Scientist: The binder covers a patch of strands and neighbouring loops on dUTP diphosphatase from an unclassified Desulfotomaculum, and it is a minibinder of 91 residues.

The target sequence is: MSCNSVKINAIPLQHIVALPKYAHEDGGDAAADAFAAVIEPVDILPGETCIIPLGFKIQVPDGFMLAILARSGLAAEGIQVPNSPGVVDGNYRGEVCALLYNSLRDKVFTVSRGDRICQVALIPVFNIKWNVVNELPETSRGAGGFGSTGTDIK

The starting binder is: MKYELFAEQIGPGESLYIQIDDAESPRGESVAAFQISNGRLRTIPSGGLLKELPPEDKEEVLKIALDAIRENLGEEAAEKYRDKLEELVNR

Backbone model:
Amino acid sequence: MSCNSVKINAIPLQHIVALPKYAHEDGGDAAADAFAAVIEPVDILPGETCIIPLGFKIQVPDGFMLAILARSGLAAEGIQVPNSPGVVDGNYRGEVCALLYNSLRDKVFTVSRGDRICQVALIPVFNIKWNVVNELPETSRGAGGFGSTGTDIK
Amino acid sequence: MKYELFAEQIGPGESLYIQIDDAESPRGESVAAFQISNGRLRTIPSGGLLKELPPEDKEEVLKIALDAIRENLGEEAAEKYRDKLEELVNR
């Protein structure tokens, strides 16, 4: 459905390429592609983590965060977002940036202006109020996480 | 020129991102950005205003960036990166 939109204040900076874009106009995408806002190429050496500006500032509304997510194509090439998801909340007023890690042993990854280096998604968030108890209600699953018994090793 | 500093450690050890913006710009135009990681100080080319600054403004940018390194990573790191930072500011 295309009706799940939230209007967000953004300030495009001088070096911006474009604000993040969804691939489909009808709202079927969970995340929008974000573009590297560097004015010259940036080399990320093997084993190096580099922050890459996206060229905008954002006012994230109360009760939400902007998540910065890896793109599957870059992840497959060994380029990770090591703090995935990156968290931008309502307290942050700096430039939105992506943190990229080159996990390759001996190959340089070059970020060029306008490269789609990450995705962003707006995610509702809630503070936790803990209610400490002595036991939890039983369920049909019980303690069976991580597969059927939770004790099987692949 | 008035500057706005943002500095953030982005990982363990000797890592730091520094962004210096023109505080008087309506859109907060980027003057300079630098990153320290893996023993390496580099520019992050988010804008070109630094190259156009007169020498006294470049000296202020250098001081701001060096102070940010000192405040976040300590005096030893500030001394380690002083010469390279001066090179990048004056490039």
């Amino acid at each position: 459905m295309s009706c799940n939109s939230v209007k967000i204040n953004a300030i495009p900076l001088q070096h911006i390429v474009a604000l993040p874009k969804y691939a489909h106009e009808d709202g079927g995408d969970a995340a929008a592609d974000a573009f590297a806002a560097v004015i010259e190429p940036v080399d990320i050496l093997p084993g190096e983590t580099c922050i890459i500006p996206l060229g905008f500032k954002i006012q994230v509304p109360d009760g939400f965060m902007l998540a910065i997510l890896a793109r599957s194509g870059l992840a497959a090439e060994g380029i990770q977002v090591p703090n995935s998801p990156g968290v931008v909340d309502g307290n942050y007023r700096g430039e939105v940036c992506a943190l990229l890690y080159n996990s390759l042993r001996d190959k340089v990854f070059t970020v060029s202006r306008g490269d789609r280096i990450c995705q962003v998604a707006l995610i509702p968030v809630f503070n936790i109020k803990w209610n400490v108890v002595n036991e939890l209600p039983e369920t049909s699953r019980g303690a069976g996480g991580f597969g059927s018994t939770g004790t099987d090793i692949k | 020129m008035k500057y706005e500093l943002f500095a953030e450690q982005i990982g363990p050890g000797e890592s730091l991102y520094i962004q210096i913006d023109d505080a008087e710009s309506p859109r907060g135009e980027s003057v300079a950005a630098f990153q320290i990681s893996n023993g390496r100080l580099r520019t992050i080319p988010s804008g070109g205003l630094l190259k156009e600054l007169p020498p006294e403004d470049k000296e202020e940018v250098l001081k701001i960036a060096l102070d940010a390194i000192r405040e976040n990573l300590g005096e030893e790191a500030a001394e380690k990166y002083r010469d390279k930072l001066e090179e990048l500011v004056n490039r």

Colleague: That surface mixes exposed backbone, acidic side chains and hydrophobic ones. The structures here are predictions, and every binding outcome is computed from them rather than measured.

Scientist: Take R40->E. The binder's R40, on its fourth strand, lies against target L45 and forms a salt bridge with target E48.

Colleague: The predicted effect is strongly negative, and the binder no longer settles into a reliable position. Reversing the charge probably turns attraction to E48 into repulsion. The starting design remains the running best.

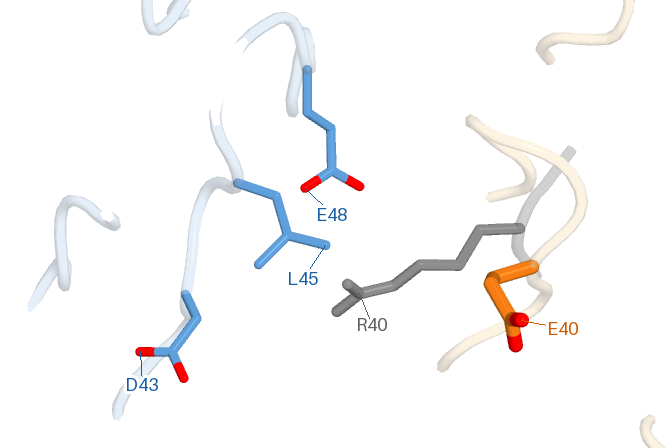
R40->E near target D43, L45 and E48, with the old side chain gray, the new one orange and target residues blue. Here and below, any dashes link polar atoms that lie close in one sampled model; only those that persist from model to model count as bonds in the text.

Scientist: What about F6->W? The binder's F6, on the first strand, rests against target Y92.

Colleague: Predicted binding is essentially unchanged, so the mutation is not kept. Tryptophan only grazes target I51 and Y92. Binder R40 gains a hydrogen bond to the target's D43 backbone, while binder I10 leaves target L99. The larger ring seems to add little.

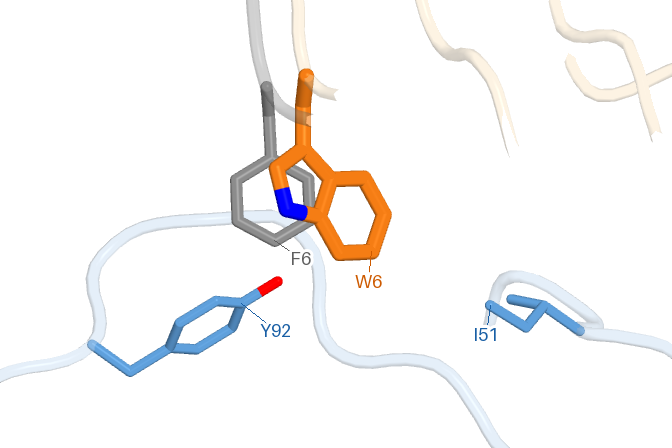
F6->W with target I51 and Y92.

Scientist: And A33->K? This alanine on the binder's third strand has no consistent contact with the target.

Colleague: The modelled interface improves, making this variant the running best. Lysine lies against target P53 and forms a salt bridge with target E95, so its long hydrocarbon stem and charged tip both seem useful. Other contacts shift too: binder R27 engages target I11 and K57, and binder E29 meets target L13, while binder F6 and Q19 let go of target Y92 and E95, respectively.

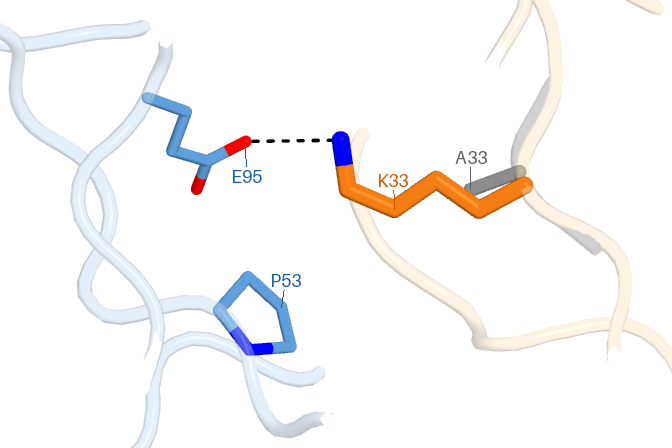
A33->K with target P53 and E95.

Scientist: On the same binder strand, Q35 hydrogen-bonds to the backbone of target T49 and I51 and touches target C50. How does Q35->F fare?

Colleague: Predicted binding is reduced. The ring contacts all those residues but cannot supply the hydrogen bonds. Binder S37 also loses target E48, and binder R40 its bond to target D43. The exposed backbone probably needs a polar partner, so glutamine stays.

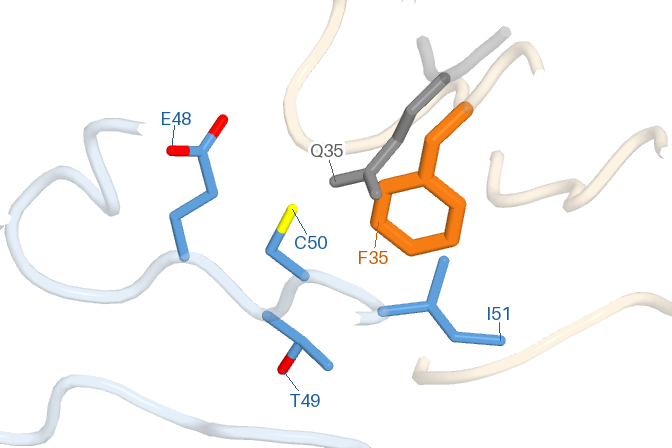
Q35->F with target E48, T49, C50 and I51.

Scientist: Consider R27->W, in a binder loop. The arginine touches target I11 and hydrogen-bonds to the target's P12 backbone, while its own backbone bonds to target K57.

Colleague: The modelled interface deteriorates. Tryptophan retains only the I11 contact, suggesting that hydrophobic bulk cannot replace the hydrogen bonds that hold this loop. Arginine is retained.

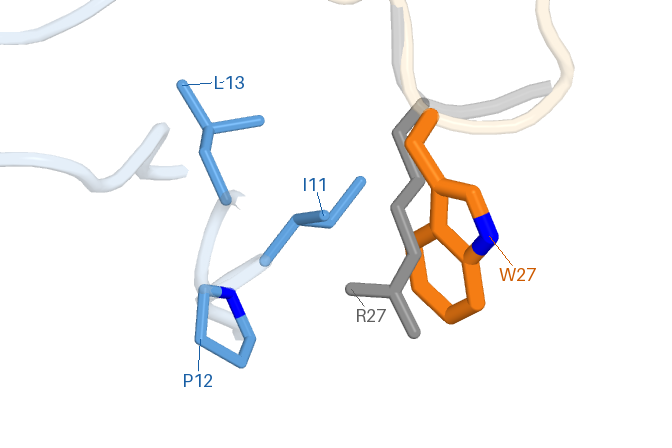
R27->W with target I11, P12 and L13.

Scientist: In another binder loop, I44 sits against target P53. What does I44->M do?

Colleague: Its predicted effect is negative, and it is dropped. Methionine meets target V42 instead, and binder P45 loses its backbone hydrogen bond with target I39. The branched, less flexible isoleucine may position this loop better.

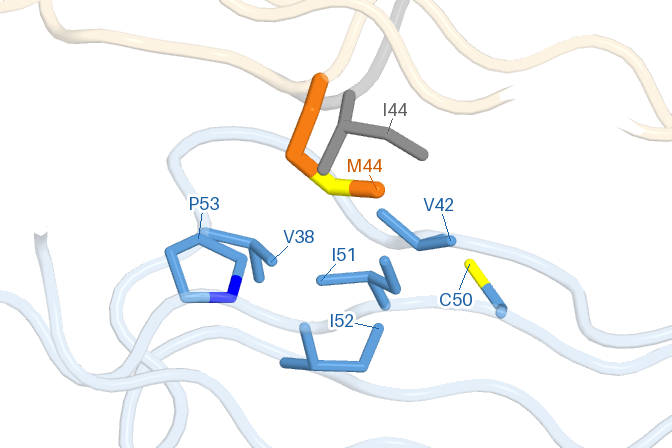
I44->M with target V38, V42, C50, I51, I52 and P53.

Scientist: Nearby, binder S46 nestles against target H15 and P53. What happens with S46->K?

Colleague: Predicted binding is greatly reduced. Lysine keeps the H15 contact but loses P53. A long, charged side chain may fit poorly where the loop runs close to the target, so serine remains.

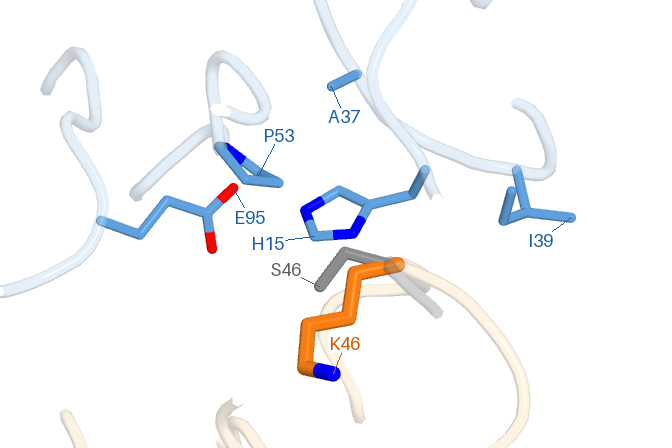
S46->K with target H15, A37, I39, P53 and E95.

Scientist: Now R42->Y, on the binder's fourth strand. R42 forms a salt bridge with target E48 and a hydrogen bond to the target's D43 backbone.

Colleague: With tyrosine, the modelled interface deteriorates. The ring merely brushes target V42, D43, E48 and C50, although binder I10 picks up C50. Losing the positive charge and the backbone bond is the likely cost. The running best stands.

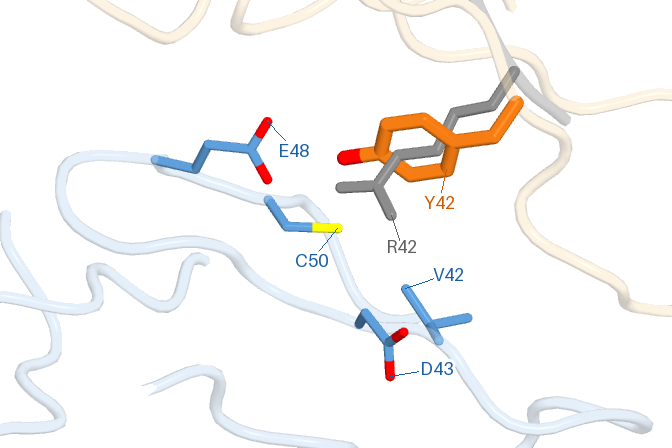
R42->Y with target V42, D43, E48 and C50.

Scientist: What of R40->P? In the running best, R40 bonds to the target's D43 backbone, touches target L45 and pairs with target E48.

Colleague: The predicted effect is severely negative, and the variant is set aside. Proline makes no lasting target contact and, lacking a backbone NH, may also disturb the strand. Since glutamate and proline both do badly, losing arginine's interactions may be damaging even without repulsion.

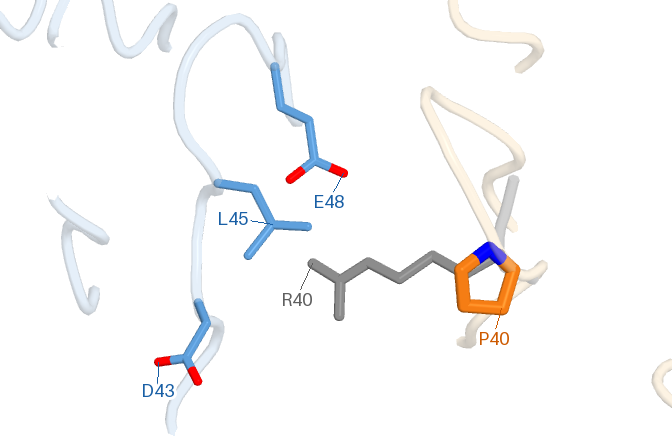
R40->P with target D43, L45 and E48.

Scientist: Binder S37, on the third strand, touches target E48 and hydrogen-bonds to it. How about S37->Y?

Colleague: Predicted binding is improved, and Y37 joins K33 in the running best. Tyrosine gives up the hydrogen bond but lies against both target E48 and T49. Its broad, flat ring probably covers this strand surface well enough to outweigh that loss.

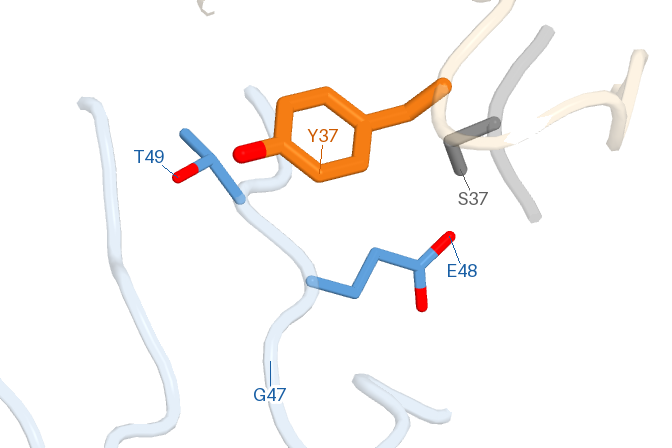
S37->Y with target G47, E48 and T49.

Scientist: What does R42->A do, given the binder arginine's salt bridge to target E48 and bond to the target's D43 backbone?

Colleague: The modelled interface deteriorates sharply, with no dependable placement of the binder. Alanine can make neither interaction and lacks even tyrosine's bulk, which may explain the heavier penalty. R42 stays.

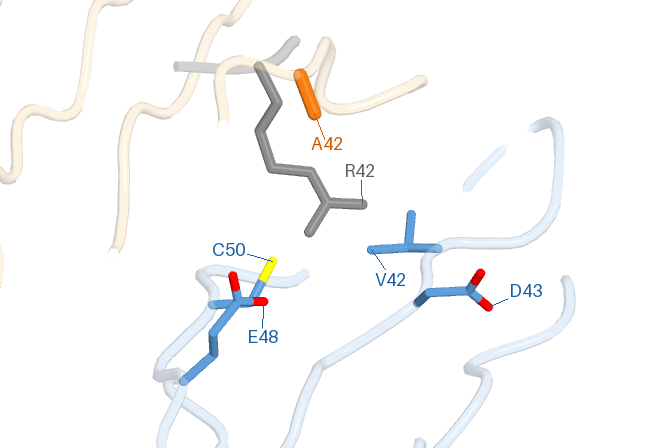
R42->A with target V42, D43, E48 and C50.

Scientist: The binder's loop residue P45 touches target E40 and V42 and shares a backbone hydrogen bond with target I39. What about P45->L?

Colleague: Here the predicted effect is positive, and this variant becomes the running best. Leucine trades those contacts for target H15, which binder S46 releases. Binder K33 gains contact with target P53, and binder I10 loses target L99. Removing proline's constraint may let the loop settle differently, though the contacts alone do not clearly explain the gain.

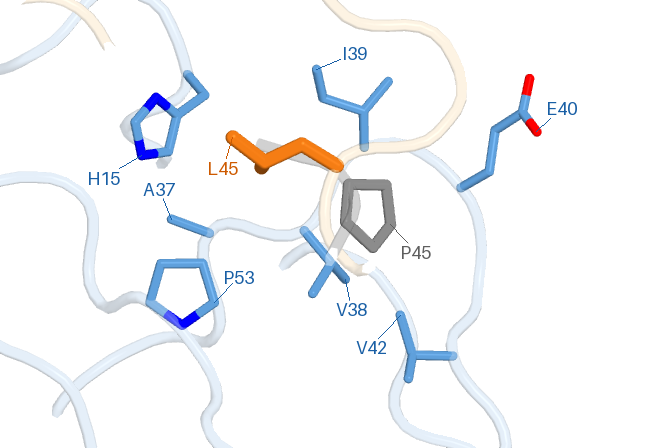
P45->L with target H15, A37, V38, I39, E40, V42 and P53.

Scientist: Further along that loop, binder G48 only skims target I39. How does G48->N do?

Colleague: Predicted binding is sharply reduced, so glycine is kept. Asparagine finds no regular partner, while binder I10 and I44 pick up target I51 and V42, respectively. Those changes hardly account for the drop. Perhaps the loop needs glycine's small size or backbone freedom.

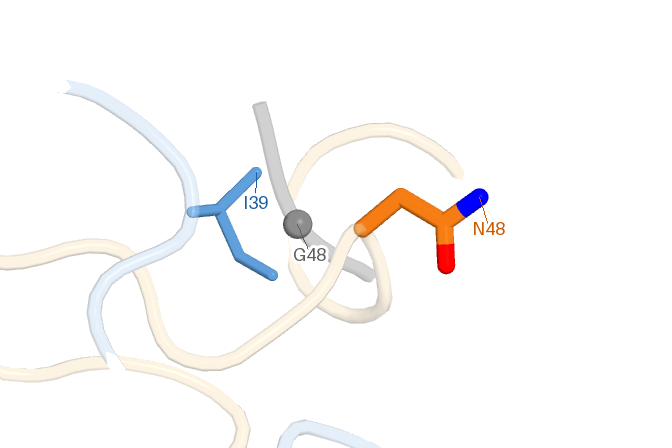
G48->N with target I39.

Scientist: And Q19->E, on the binder's second strand? In the running best, this glutamine has no persistent target contact.

Colleague: The predicted effect is neutral. Glutamate makes no such contact either, so the added charge apparently matters little here. The mutation is not carried forward.

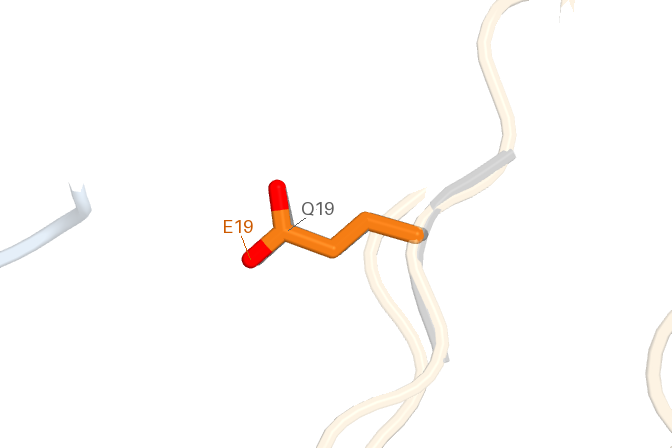
Q19->E, with no target residue close enough to be drawn.

Scientist: E8, on the binder's first strand, also lacks a regular target partner. What does E8->K bring?

Colleague: The modelled interface deteriorates, and E8 stays. Lysine likewise stays clear of the target, so the contacts offer no explanation.

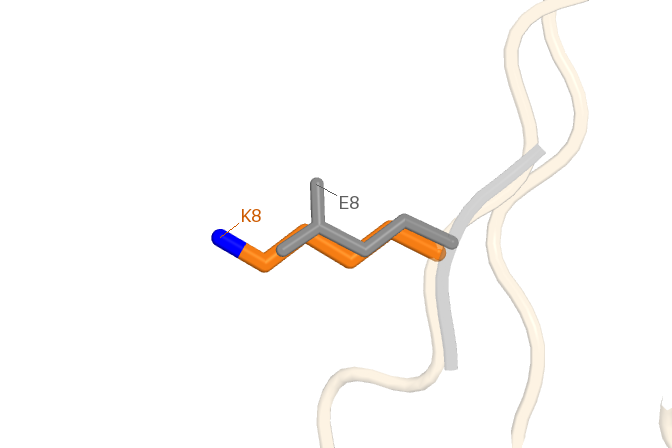
E8->K, with no target residue near enough to be shown.

Scientist: Binder Y37 lies against target E48 and T49. What happens with Y37->M?

Colleague: The predicted effect is negative. Methionine reaches the same residues, and binder I10 gains target I51. Tyrosine's advantage over both serine and methionine suggests that a rigid ring suits this surface better than a small or flexible side chain. Y37 is retained.

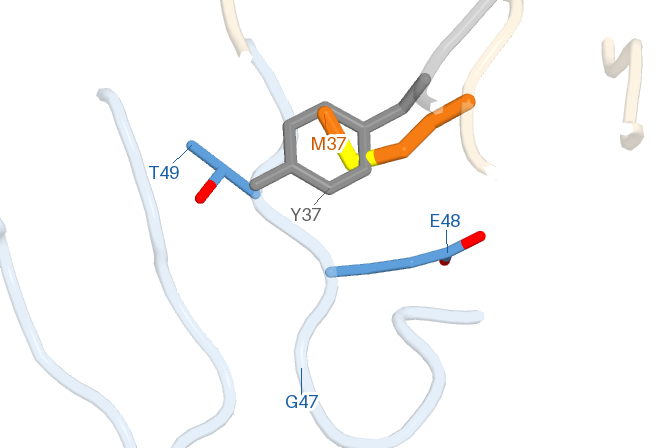
Y37->M with target G47, E48 and T49.

Scientist: What about G47->N? This binder loop glycine makes only glancing contact with target I39 and E40.

Colleague: Predicted binding is reduced, and the running best holds. Asparagine instead brushes target Q14, and binder I10 gains target I51. As at the neighbouring glycine, a side chain may alter the loop's shape without supplying a useful interaction.

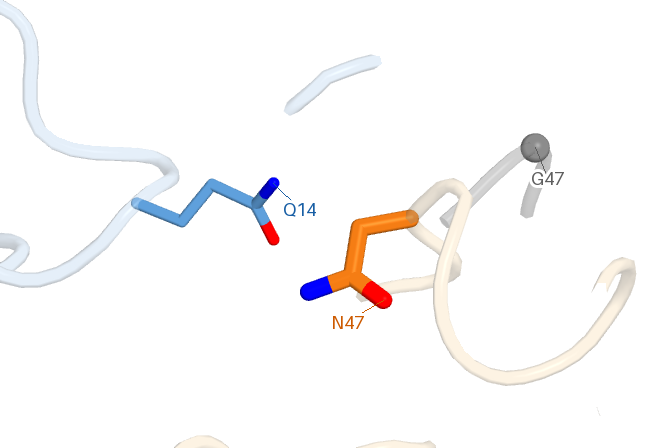
G47->N with target Q14, the old binder laid onto the new pose.

Scientist: Which design comes out best overall?

Colleague: The one carrying A33->K, S37->Y and P45->L. Its predicted binding is greatly improved over the start, and its interface is modelled with confidence.

Its sequence is: MKYELFAEQIGPGESLYIQIDDAESPRGESVAKFQIYNGRLRTILSGGLLKELPPEDKEEVLKIALDAIRENLGEEAAEKYRDKLEELVNR

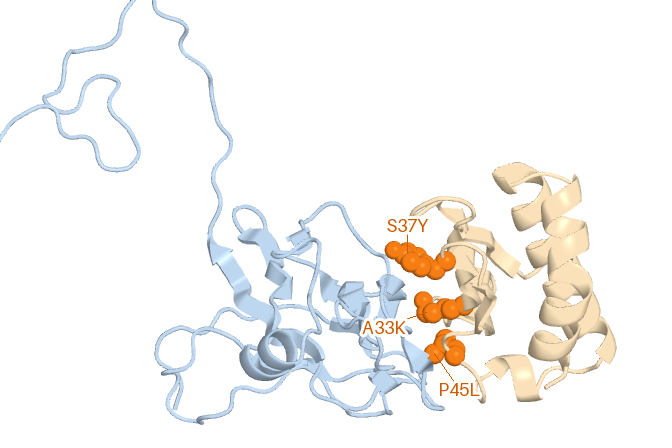
The whole final complex, with the target pale blue, the binder pale orange and side chains that differ from the start as orange spheres.

Scientist: So what does this target want from a binder?

Colleague: The predictions favor arginines at binder positions 40 and 42, both pairing with target E48 and bonding to the target's D43 backbone. On the adjacent binder strand, they favor K33 reaching target P53 and E95, a polar Q35 bonding to the backbone of target T49 and I51, and an aromatic Y37 over target E48 and T49. Binder R27 adds a hydrogen-bonded hold around target P12 and K57.

In the loop after the binder's fourth strand, the predictions prefer branched hydrophobic residues, with I44 against target P53 and L45 against target H15. They also prefer a small S46, which ends up hydrogen-bonded to target E40, followed by glycines at 47 and 48. They argue against removing or reversing the charges facing target E48, exchanging backbone-bonding side chains for aromatic bulk, and enlarging the small residues of that loop.